Researcher: The target is a PqqD family protein from Rhodospirillum rubrum: MERRPDHSKDFAFMITLASRIAIRPGLMAREIDDEMVMMDIESGQYFTLDGVGTEVWRLLGQPIQVSTLGDRLMELYEGDRTAIDADLLRFLESLLEKRLIEIRP

The starting antibody Fv, numbered sequentially along each chain, is: VH: DVQLQESGPSLVKPSQTLSLTCSVTGDSIFFHRHSWIRKFPGNRLEYMGYVELFGVPYYNPSLKSRISITRDTSKNQYYLDLNSVTTEDTATYYCANWKLRYWGQGTLVTVSA VL: DIVLTQSPATLSVTPGNSVSLSCRASQSVSNKLHWYQQKSHESPRLLIKYASTLESGIPSRFSGSGSGTDFTLSINSVETEDFGMYFCQQSYSDIFTFGGGTKLEIK

Predicted structure:
């Protein structure tokens, strides 16, 4: 709560349904033992995903608009679109925070 | 350094609902599936179920009519509700990731009148 | 349900000796069999994953072998800190099951 923000730096770098996203260059990834294992080539840091997270990662194999990614998930998981979109956006924000994906123009 | 911590009541009366919270720190709950496990007196372990990304749960058939596993991604928490408990539900309850590598410390829940 | 049967139920050993613990599955679980240690008042600790892969930070005196239905956990030169419960767990089915455990105790 004791924030002293620079006004020009307070803009959220948020993913929206209109955003186009891609896996960041410089990662290696492969599936090992029920997980997707991702490694940052430069730092050697590892990250893993399992279950549905692995499926979302596969759909990022080419740059994709988030709303299109949501469309594909609705084909696979039959659910409330608004809830899926909210969870997808939060999931993608977590990947962005870990520098696993990037927003493309 | 992923950490999991169970919280909730240690005493529940028969026929009530046992409700527990798992708080996850050090990473996002989106990256992995998350499980509940319990250990009965006598050292028997029972896998209760897990929850997937988008909130889809998978339950042990032995509990399916009584169990609910849910999550709140904004709080990085997931939850266990076990309905209509009896004294046979007395156990130590653990939260863990799906691969069962990271475990909470466990919380003993006693079901007693 | 995939039933995992552990034997023996109790194993008494003098520190320094080696032991083997058995886990038998009621049907093949491929290599999706994992081993845990649980000491009194502690949470389970993963030792061996996928039948034979030693988990990071676990002493090399622990090893695992087997596939399909028959699995073994071996402890070479048991130390006093190794006493406690040992459980096997399968992840082949959507709902995991555990063995009944082997208690390793000092002779």
């Amino acid at each position: 709560m004791e924030r002293r923000p620079d006004h020009s730096k307070d803009f959220a770098f948020m993913i929206t349904l209109a955003s186009r996203i891609a896996i960041r260059p410089g990662l290696m990834a492969r599936e090992i033992d029920d997980e997707m294992v991702m490694m940052d080539i430069e730092s050697g840091q590892y990250f893993t995903l399992d279950g549905v997270g692995t499926e979302v990662w596969r759909l990022l194999g080419q740059p994709i608009q988030v709303s299109t990614l949501g469309d594909r998930l609705m084909e696979l998981y039959e659910g409330d679109r608004t809830a899926i979109d909210a969870d997808l956006l939060r999931f993608l924000e977590s990947l962005l925070e870990k520098r696993l994906i990037e927003i493309r123009p | 350094d992923v950490q999991l911590q169970e919280s909730g009541p240690s005493l529940v009366k028969p026929s009530q609902t046992l409700s527990l919270t798992c708080s996850v720190t050090g990473d996002s709950i989106f990256f992995h599936r998350h499980s509940w496990i319990r250990k009965f007196p006598g050292n028997r372990l029972e896998y209760m179920g897990y929850v997937e990304l988008f909130g889809v749960p998978y339950y042990n058939p032995s509990l399916k009519s009584r169990i609910s596993i849910t999550r709140d991604t904004s709080k990085n928490q997931y939850y266990l509700d076990l309905n209509s408990v009896t004294t046979e539900d007395t156990a130590t309850y653990y939260c863990a990731n799906w691969k069962l590598r990271y475990w909470g410390q466990g919380t003993l829940v006693t079901v007693s009148a | 349900d995939i039933v995992l049967t552990q034997s023996p139920a109790t194993l008494s050993v003098t520190p320094g000796n080696s032991v083997s613990l058995s886990c038998r599955a009621s049907q093949s679980v491929s290599n999706k069999l994992h081993w845990y240690q649980q000491k009194s008042h502690e949470s389970p600790r993963l030792l061996i994953k996928y039948a034979s892969t030693l988990e990071s930070g676990i002493p090399s005196r622990f090893s695992g072998s087997g596939s399909g239905t028959d699995f073994t956990l071996s402890i070479n030169s048991v130390e006093t800190e190794d006493f406690g419960m040992y459980f096997c767990q399968q992840s082949y089915s959507d709902i995991f099951t555990f063995g009944g455990g082997t208690k390793l105790e000092i002779k």

Modeller: All structures and binding outcomes here are computed predictions, not measurements.

Researcher: Is heavy-chain Asp27→Glu/Arg33→Tyr an improvement over the starting baseline?

Modeller: No, it's a large predicted step backward. Heavy-chain Asp27 has no steady contact, but Arg33 forms a salt bridge with target Asp50. Tyrosine lacks that charge, although the mutant cannot be placed reliably enough to identify a cause.

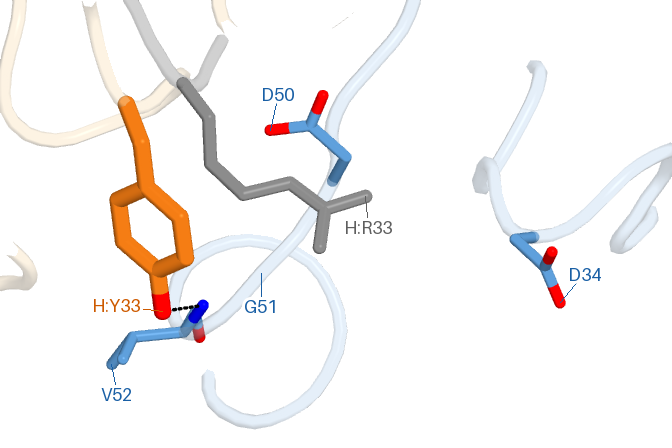
Heavy-chain Arg33→Tyr, old side chain gray and new orange, with target Asp50 and Gly51 in blue. Here and below, any dashes link polar atoms that lie close in one sampled model; some don't hold up in repeat predictions, and the text doesn't count them.

Researcher: True or false: heavy-chain Phe31→Tyr/Glu52→Val would cost some binding.

Modeller: True, predicted binding falls sharply. Heavy-chain Phe31 nestles among target Leu49, Phe91 and Leu95, while heavy-chain Glu52 hydrogen-bonds to the backbone of target Val52. A valine side chain cannot make that bond, but the mutant's geometry is uncertain and either substitution could be responsible.

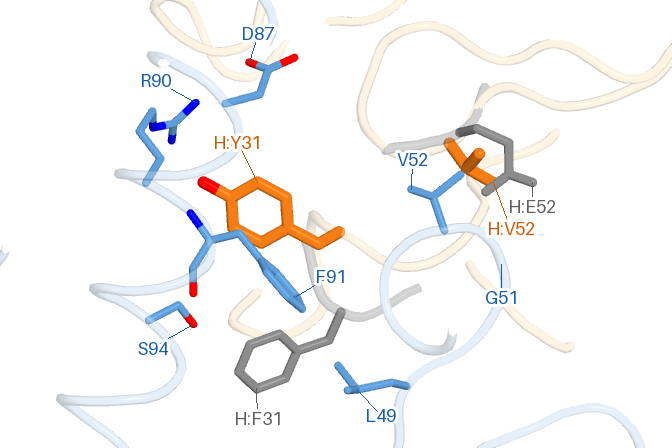
Heavy-chain Phe31→Tyr/Glu52→Val with target Leu49, Val52 and Phe91.

Researcher: Claim: heavy-chain Ser28→Arg/Phe31→Glu and the baseline bind about equally. True or false?

Modeller: False; the mutant is predicted to bind worse. Heavy-chain Arg28 and Glu31 gain salt bridges to target Glu97 and Lys98, respectively, but the ring's contacts with target Leu49 and Leu95 disappear. Charge pairing seems a poor replacement for that hydrophobic packing.

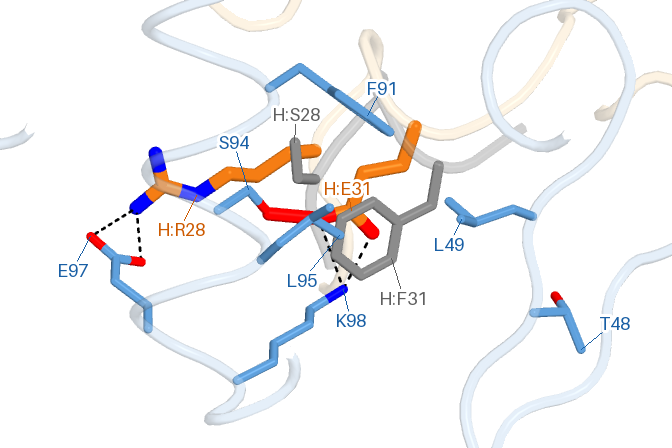
Heavy-chain Ser28→Arg/Phe31→Glu with target Leu49, Glu97 and Lys98.

Researcher: Does heavy-chain Arg33→Lys/Trp98→His improve on the baseline?

Modeller: Yes, a predicted improvement, and it becomes the baseline. Heavy-chain Lys33 keeps the backbone hydrogen bond to target Asp50 but loses the salt bridge. The histidine gives up tryptophan's packing against target Asp34 and only grazes Asp50. These contacts don't explain the gain.

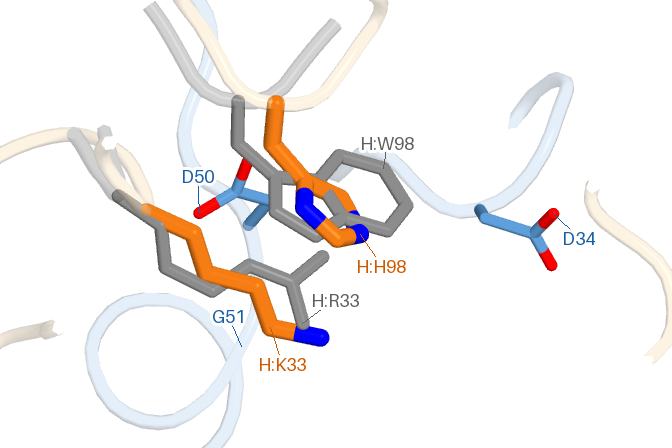
Heavy-chain Arg33→Lys/Trp98→His with target Asp34 and Asp50.

Researcher: True or false: heavy-chain Phe31→Asn/Lys33→Arg would weaken binding.

Modeller: True, much of the predicted binding is lost. Heavy-chain Asn31 keeps only its backbone hydrogen bond to target Asp50, while the arginine regains contact with target Gly51. Small, polar asparagine probably leaves the target's hydrophobic patch uncovered.

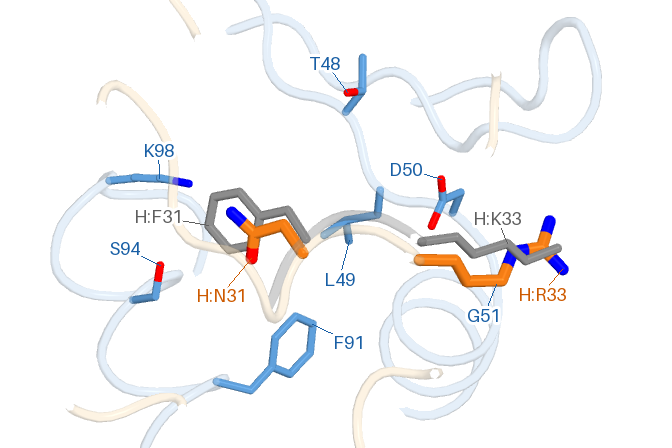
Heavy-chain Phe31→Asn/Lys33→Arg with target Leu49, Asp50 and Phe91.

Researcher: Claim: heavy-chain Leu53→Ile/light-chain Lys32→Asn binds about as well as the baseline.

Modeller: False; modelled binding is far worse. Isoleucine still meets target Val52 and Phe91, but the light chain loses its salt bridge to target Asp34. The lost charge may matter, as may isoleucine's different branching.

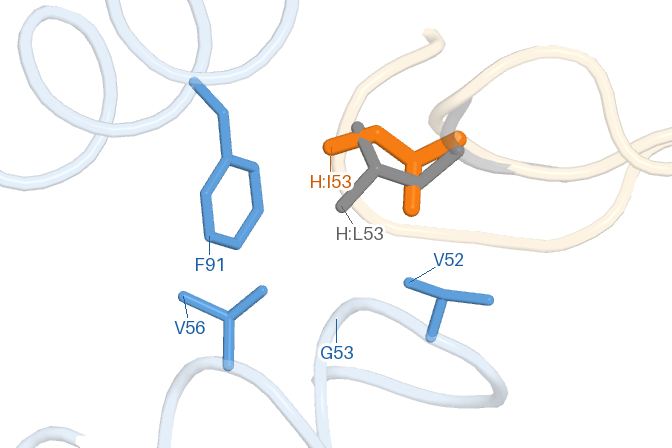
Heavy-chain Leu53→Ile with target Val52 and Phe91.

Researcher: Is heavy-chain Val56→Arg/light-chain Tyr50→Phe an improvement?

Modeller: No, it's a predicted step backward. Arginine rests against target Tyr77, which valine only brushed. Light-chain Phe50 stays against target Asp33 but, lacking the hydroxyl, loses the hydrogen bond to its backbone. The two effects can't be separated.

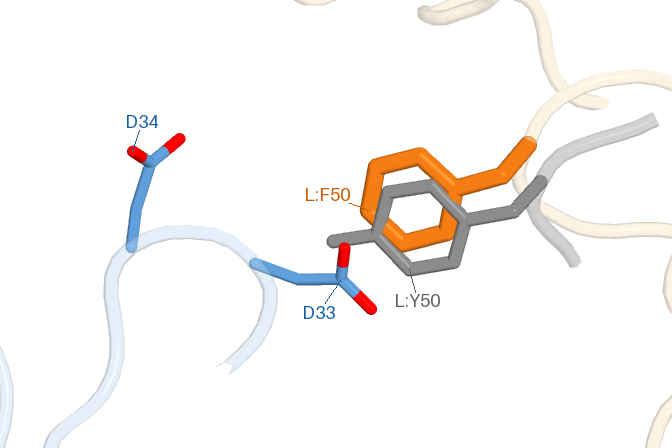
Light-chain Tyr50→Phe with target Asp33 and Asp34.

Researcher: True or false: heavy-chain Phe30→Tyr/light-chain Tyr50→Met would cost binding.

Modeller: False; predicted binding is retained, and the baseline stays. Heavy-chain Tyr30 keeps target Arg90 and Phe91 and adds Ser94, whereas light-chain Met50 lets go of target Asp33. Gains and losses may cancel.

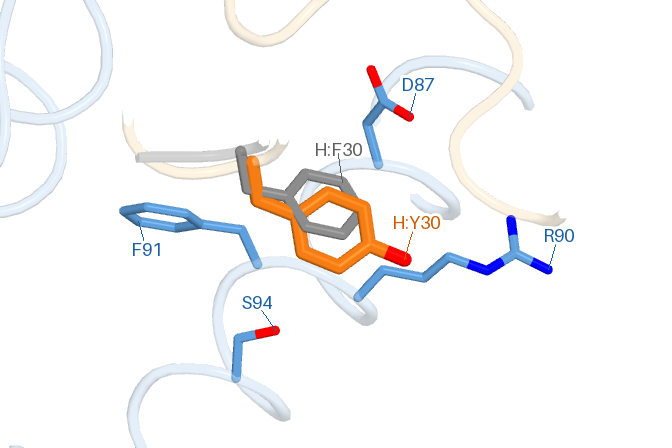
Heavy-chain Phe30→Tyr with target Arg90, Phe91 and Ser94.

Researcher: Claim: heavy-chain Phe30→Ile/Phe31→Tyr and the baseline bind about equally.

Modeller: False; the mutant is predicted to bind far better and becomes the baseline. Heavy-chain Ile30 still lies against target Arg90 and Phe91. Heavy-chain Tyr31 keeps a ring against target Leu49 and Leu95 and adds a hydrogen bond to Ser94, plausibly suiting a hydrophobic patch with a polar rim. Neither substitution earns sole credit, but tyrosine's earlier setback may have come from its partner, heavy-chain Glu52→Val.

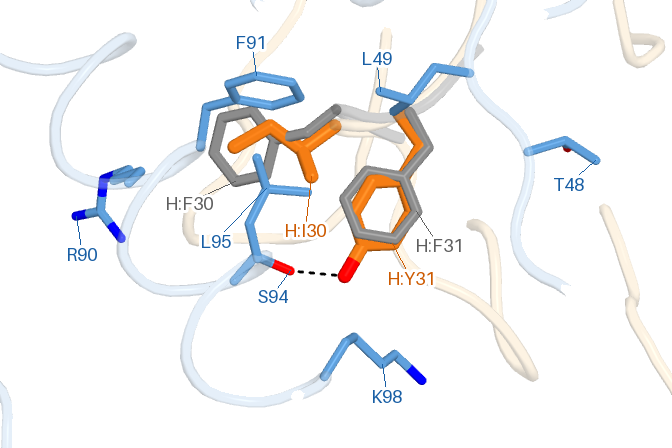
Heavy-chain Phe30→Ile/Phe31→Tyr with target Arg90, Phe91 and Ser94.

Researcher: Does heavy-chain Lys33→Arg/Phe54→Ile improve binding?

Modeller: No, it's predicted to be on par, so neither is kept. Arginine adds contact with target Gly51. Isoleucine retains target Val52, Asp87 and Leu88 and gains Phe91, but loses Val56, Leu73, Tyr77 and Ile84. The ring's wider reach appears dispensable here.

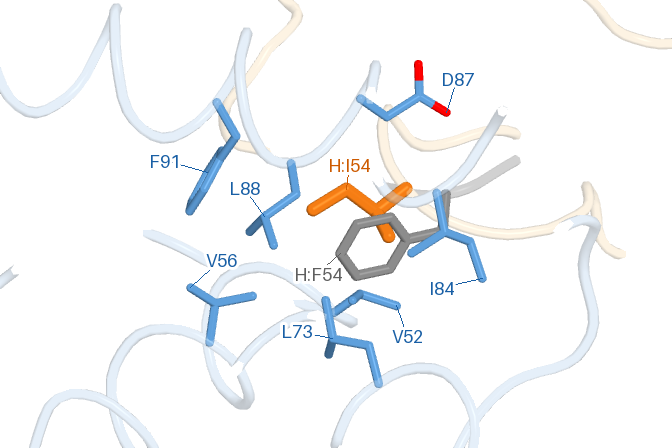
Heavy-chain Phe54→Ile with target Val52, Leu73 and Leu88.

Researcher: True or false: heavy-chain Leu53→Gly/Lys99→Asn would sacrifice some binding.

Modeller: True, computed binding drops. Glycine abandons target Val52 and Phe91, and asparagine loses lysine's contacts with acidic target Asp33 and Glu35. Heavy-chain Phe54 also loses some packing, suggesting that the leucine helps seat its neighbour.

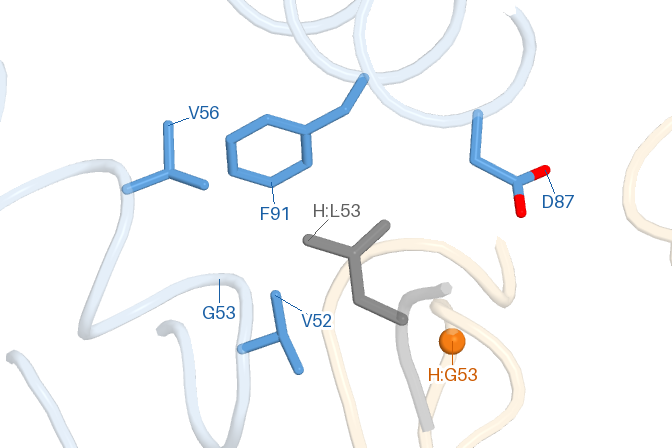
Heavy-chain Leu53→Gly with target Val52 and Phe91.

Researcher: Claim: heavy-chain Phe54→Ile/Gly55→Ser roughly matches the baseline.

Modeller: False; predicted binding is better, and both join the baseline. Heavy-chain Ile54 keeps most of the ring's contacts, including target Leu73, Ile84 and Leu88. Heavy-chain Ser55 leans on target Tyr77, whereas glycine only skimmed Asp87. Since isoleucine reached less of this surface alongside heavy-chain Lys33→Arg, its fit probably depends on context.

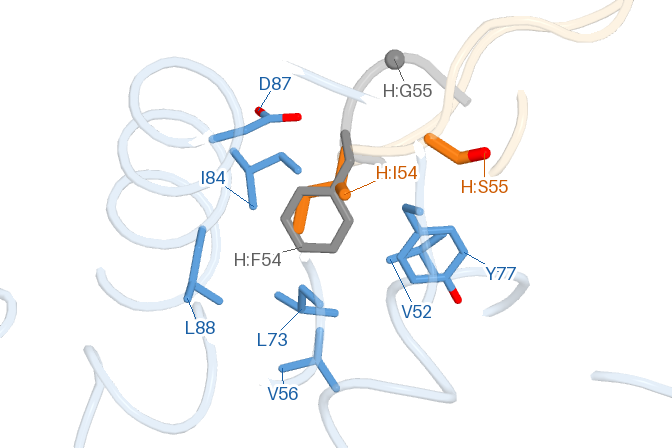
Heavy-chain Phe54→Ile/Gly55→Ser with target Leu73, Tyr77 and Ile84.

Researcher: Is heavy-chain Tyr31→Asn/Ser55→Asn an improvement?

Modeller: No, it's a large predicted setback. Heavy-chain Asn31 still touches target Leu49 and hydrogen-bonds to Ser94, but loses Phe91, Leu95 and Lys98, suggesting the bond cannot replace the ring. Heavy-chain Asn55 leaves target Tyr77, and the adjacent isoleucine loses packing too.

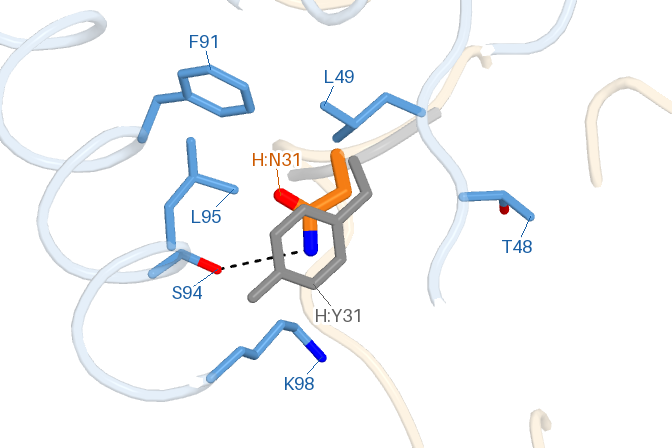
Heavy-chain Tyr31→Asn with target Leu49, Phe91 and Ser94.

Researcher: True or false: heavy-chain Leu53→Phe/Ile54→Asn would cost binding.

Modeller: True, the predicted loss is large, and no dependable bound arrangement emerges. The baseline pair covers hydrophobic target residues including Val52, Leu88 and Phe91. Extra bulk beside a polar amide may suit that surface poorly.

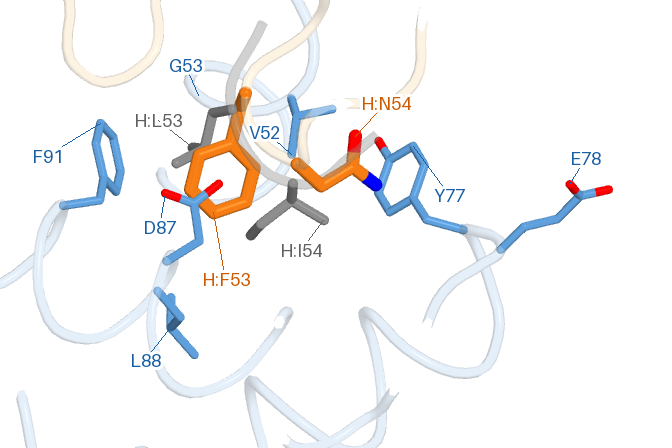
Heavy-chain Leu53→Phe/Ile54→Asn, overlaid on the baseline pose, with target Val52, Leu88 and Phe91.

Researcher: Claim: heavy-chain Ile30→Pro/Glu52→Leu and the baseline bind about equally.

Modeller: False; predicted binding is far worse, with the mutant's placement uncertain. Proline could distort the loop where isoleucine meets target Arg90 and Phe91, and leucine cannot reproduce glutamate's hydrogen bond to the target Val52 backbone.

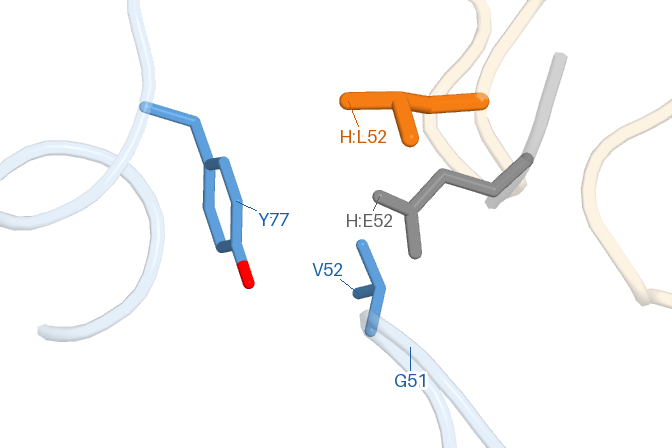
Heavy-chain Glu52→Leu with target Gly51, Val52 and Tyr77.

Researcher: Does heavy-chain Ser28→Asn/Leu53→Trp improve on the baseline?

Modeller: No, modelled binding is far weaker. Asparagine, like serine, hardly reaches target Ser94. Tryptophan adds target Val56 and Leu88 to leucine's contacts, but heavy-chain Ile54 loses its packing and backbone hydrogen bond with target Asp87. The bulky ring may displace its neighbour.

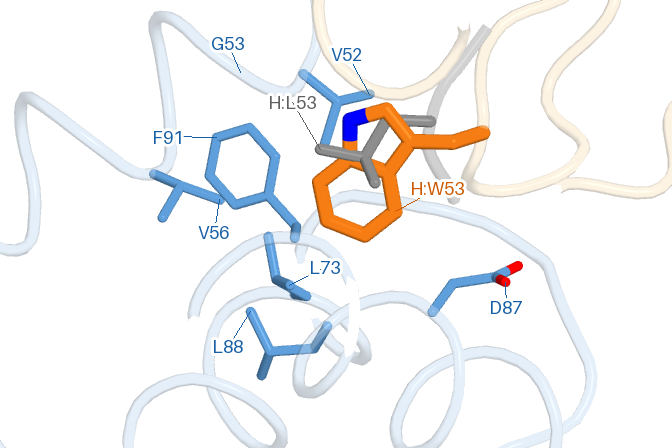
Heavy-chain Leu53→Trp with target Val56, Asp87 and Leu88.

Researcher: Which design comes out best overall?

Modeller: Heavy-chain Phe30→Ile/Phe31→Tyr/Arg33→Lys/Phe54→Ile/Gly55→Ser/Trp98→His, with the light chain unchanged. It has a confidently modelled interface and is predicted to bind far better than the start.

Its sequence is: VH: DVQLQESGPSLVKPSQTLSLTCSVTGDSIIYHKHSWIRKFPGNRLEYMGYVELISVPYYNPSLKSRISITRDTSKNQYYLDLNSVTTEDTATYYCANHKLRYWGQGTLVTVSA VL: DIVLTQSPATLSVTPGNSVSLSCRASQSVSNKLHWYQQKSHESPRLLIKYASTLESGIPSRFSGSGSGTDFTLSINSVETEDFGMYFCQQSYSDIFTFGGGTKLEIK

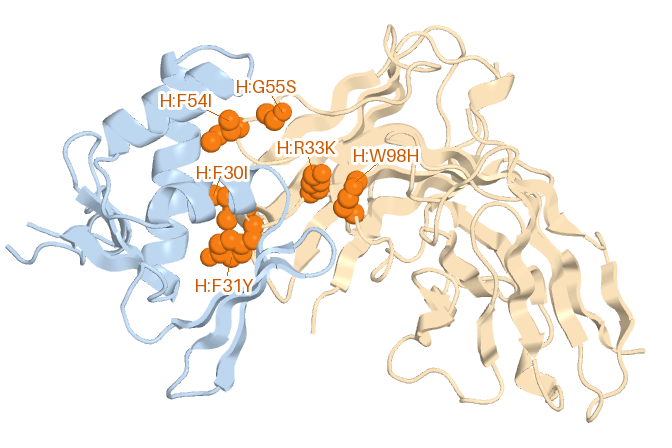
The final complex, target pale blue and binder pale orange, with substituted side chains as orange spheres.

Researcher: What does this target want from a binder?

Modeller: The predictions favor an interface carried by the first two heavy-chain binding loops, though paired substitutions leave individual preferences tentative. In the first, they favor hydrophobic Ile30 against target Arg90 and Phe91, and aromatic heavy-chain Tyr31 covering target Leu49, Phe91 and Leu95 while bonding to Ser94. Heavy-chain His32, never varied, and Lys33 hydrogen-bond to target Thr48 and Asp50, respectively.

In the second, they favor polar heavy-chain Glu52 at the target Val52 backbone, medium-sized aliphatic heavy-chain Leu53 and Ile54 against the target's hydrophobic helix surfaces, and small heavy-chain Ser55 beside target Tyr77.

They disfavor asparagine or glutamate at heavy-chain position 31, nonpolar replacements at 52, glycine, isoleucine or aromatics at 53, and asparagine at 54. Extra salt bridges do not appear to compensate for disturbing this packing.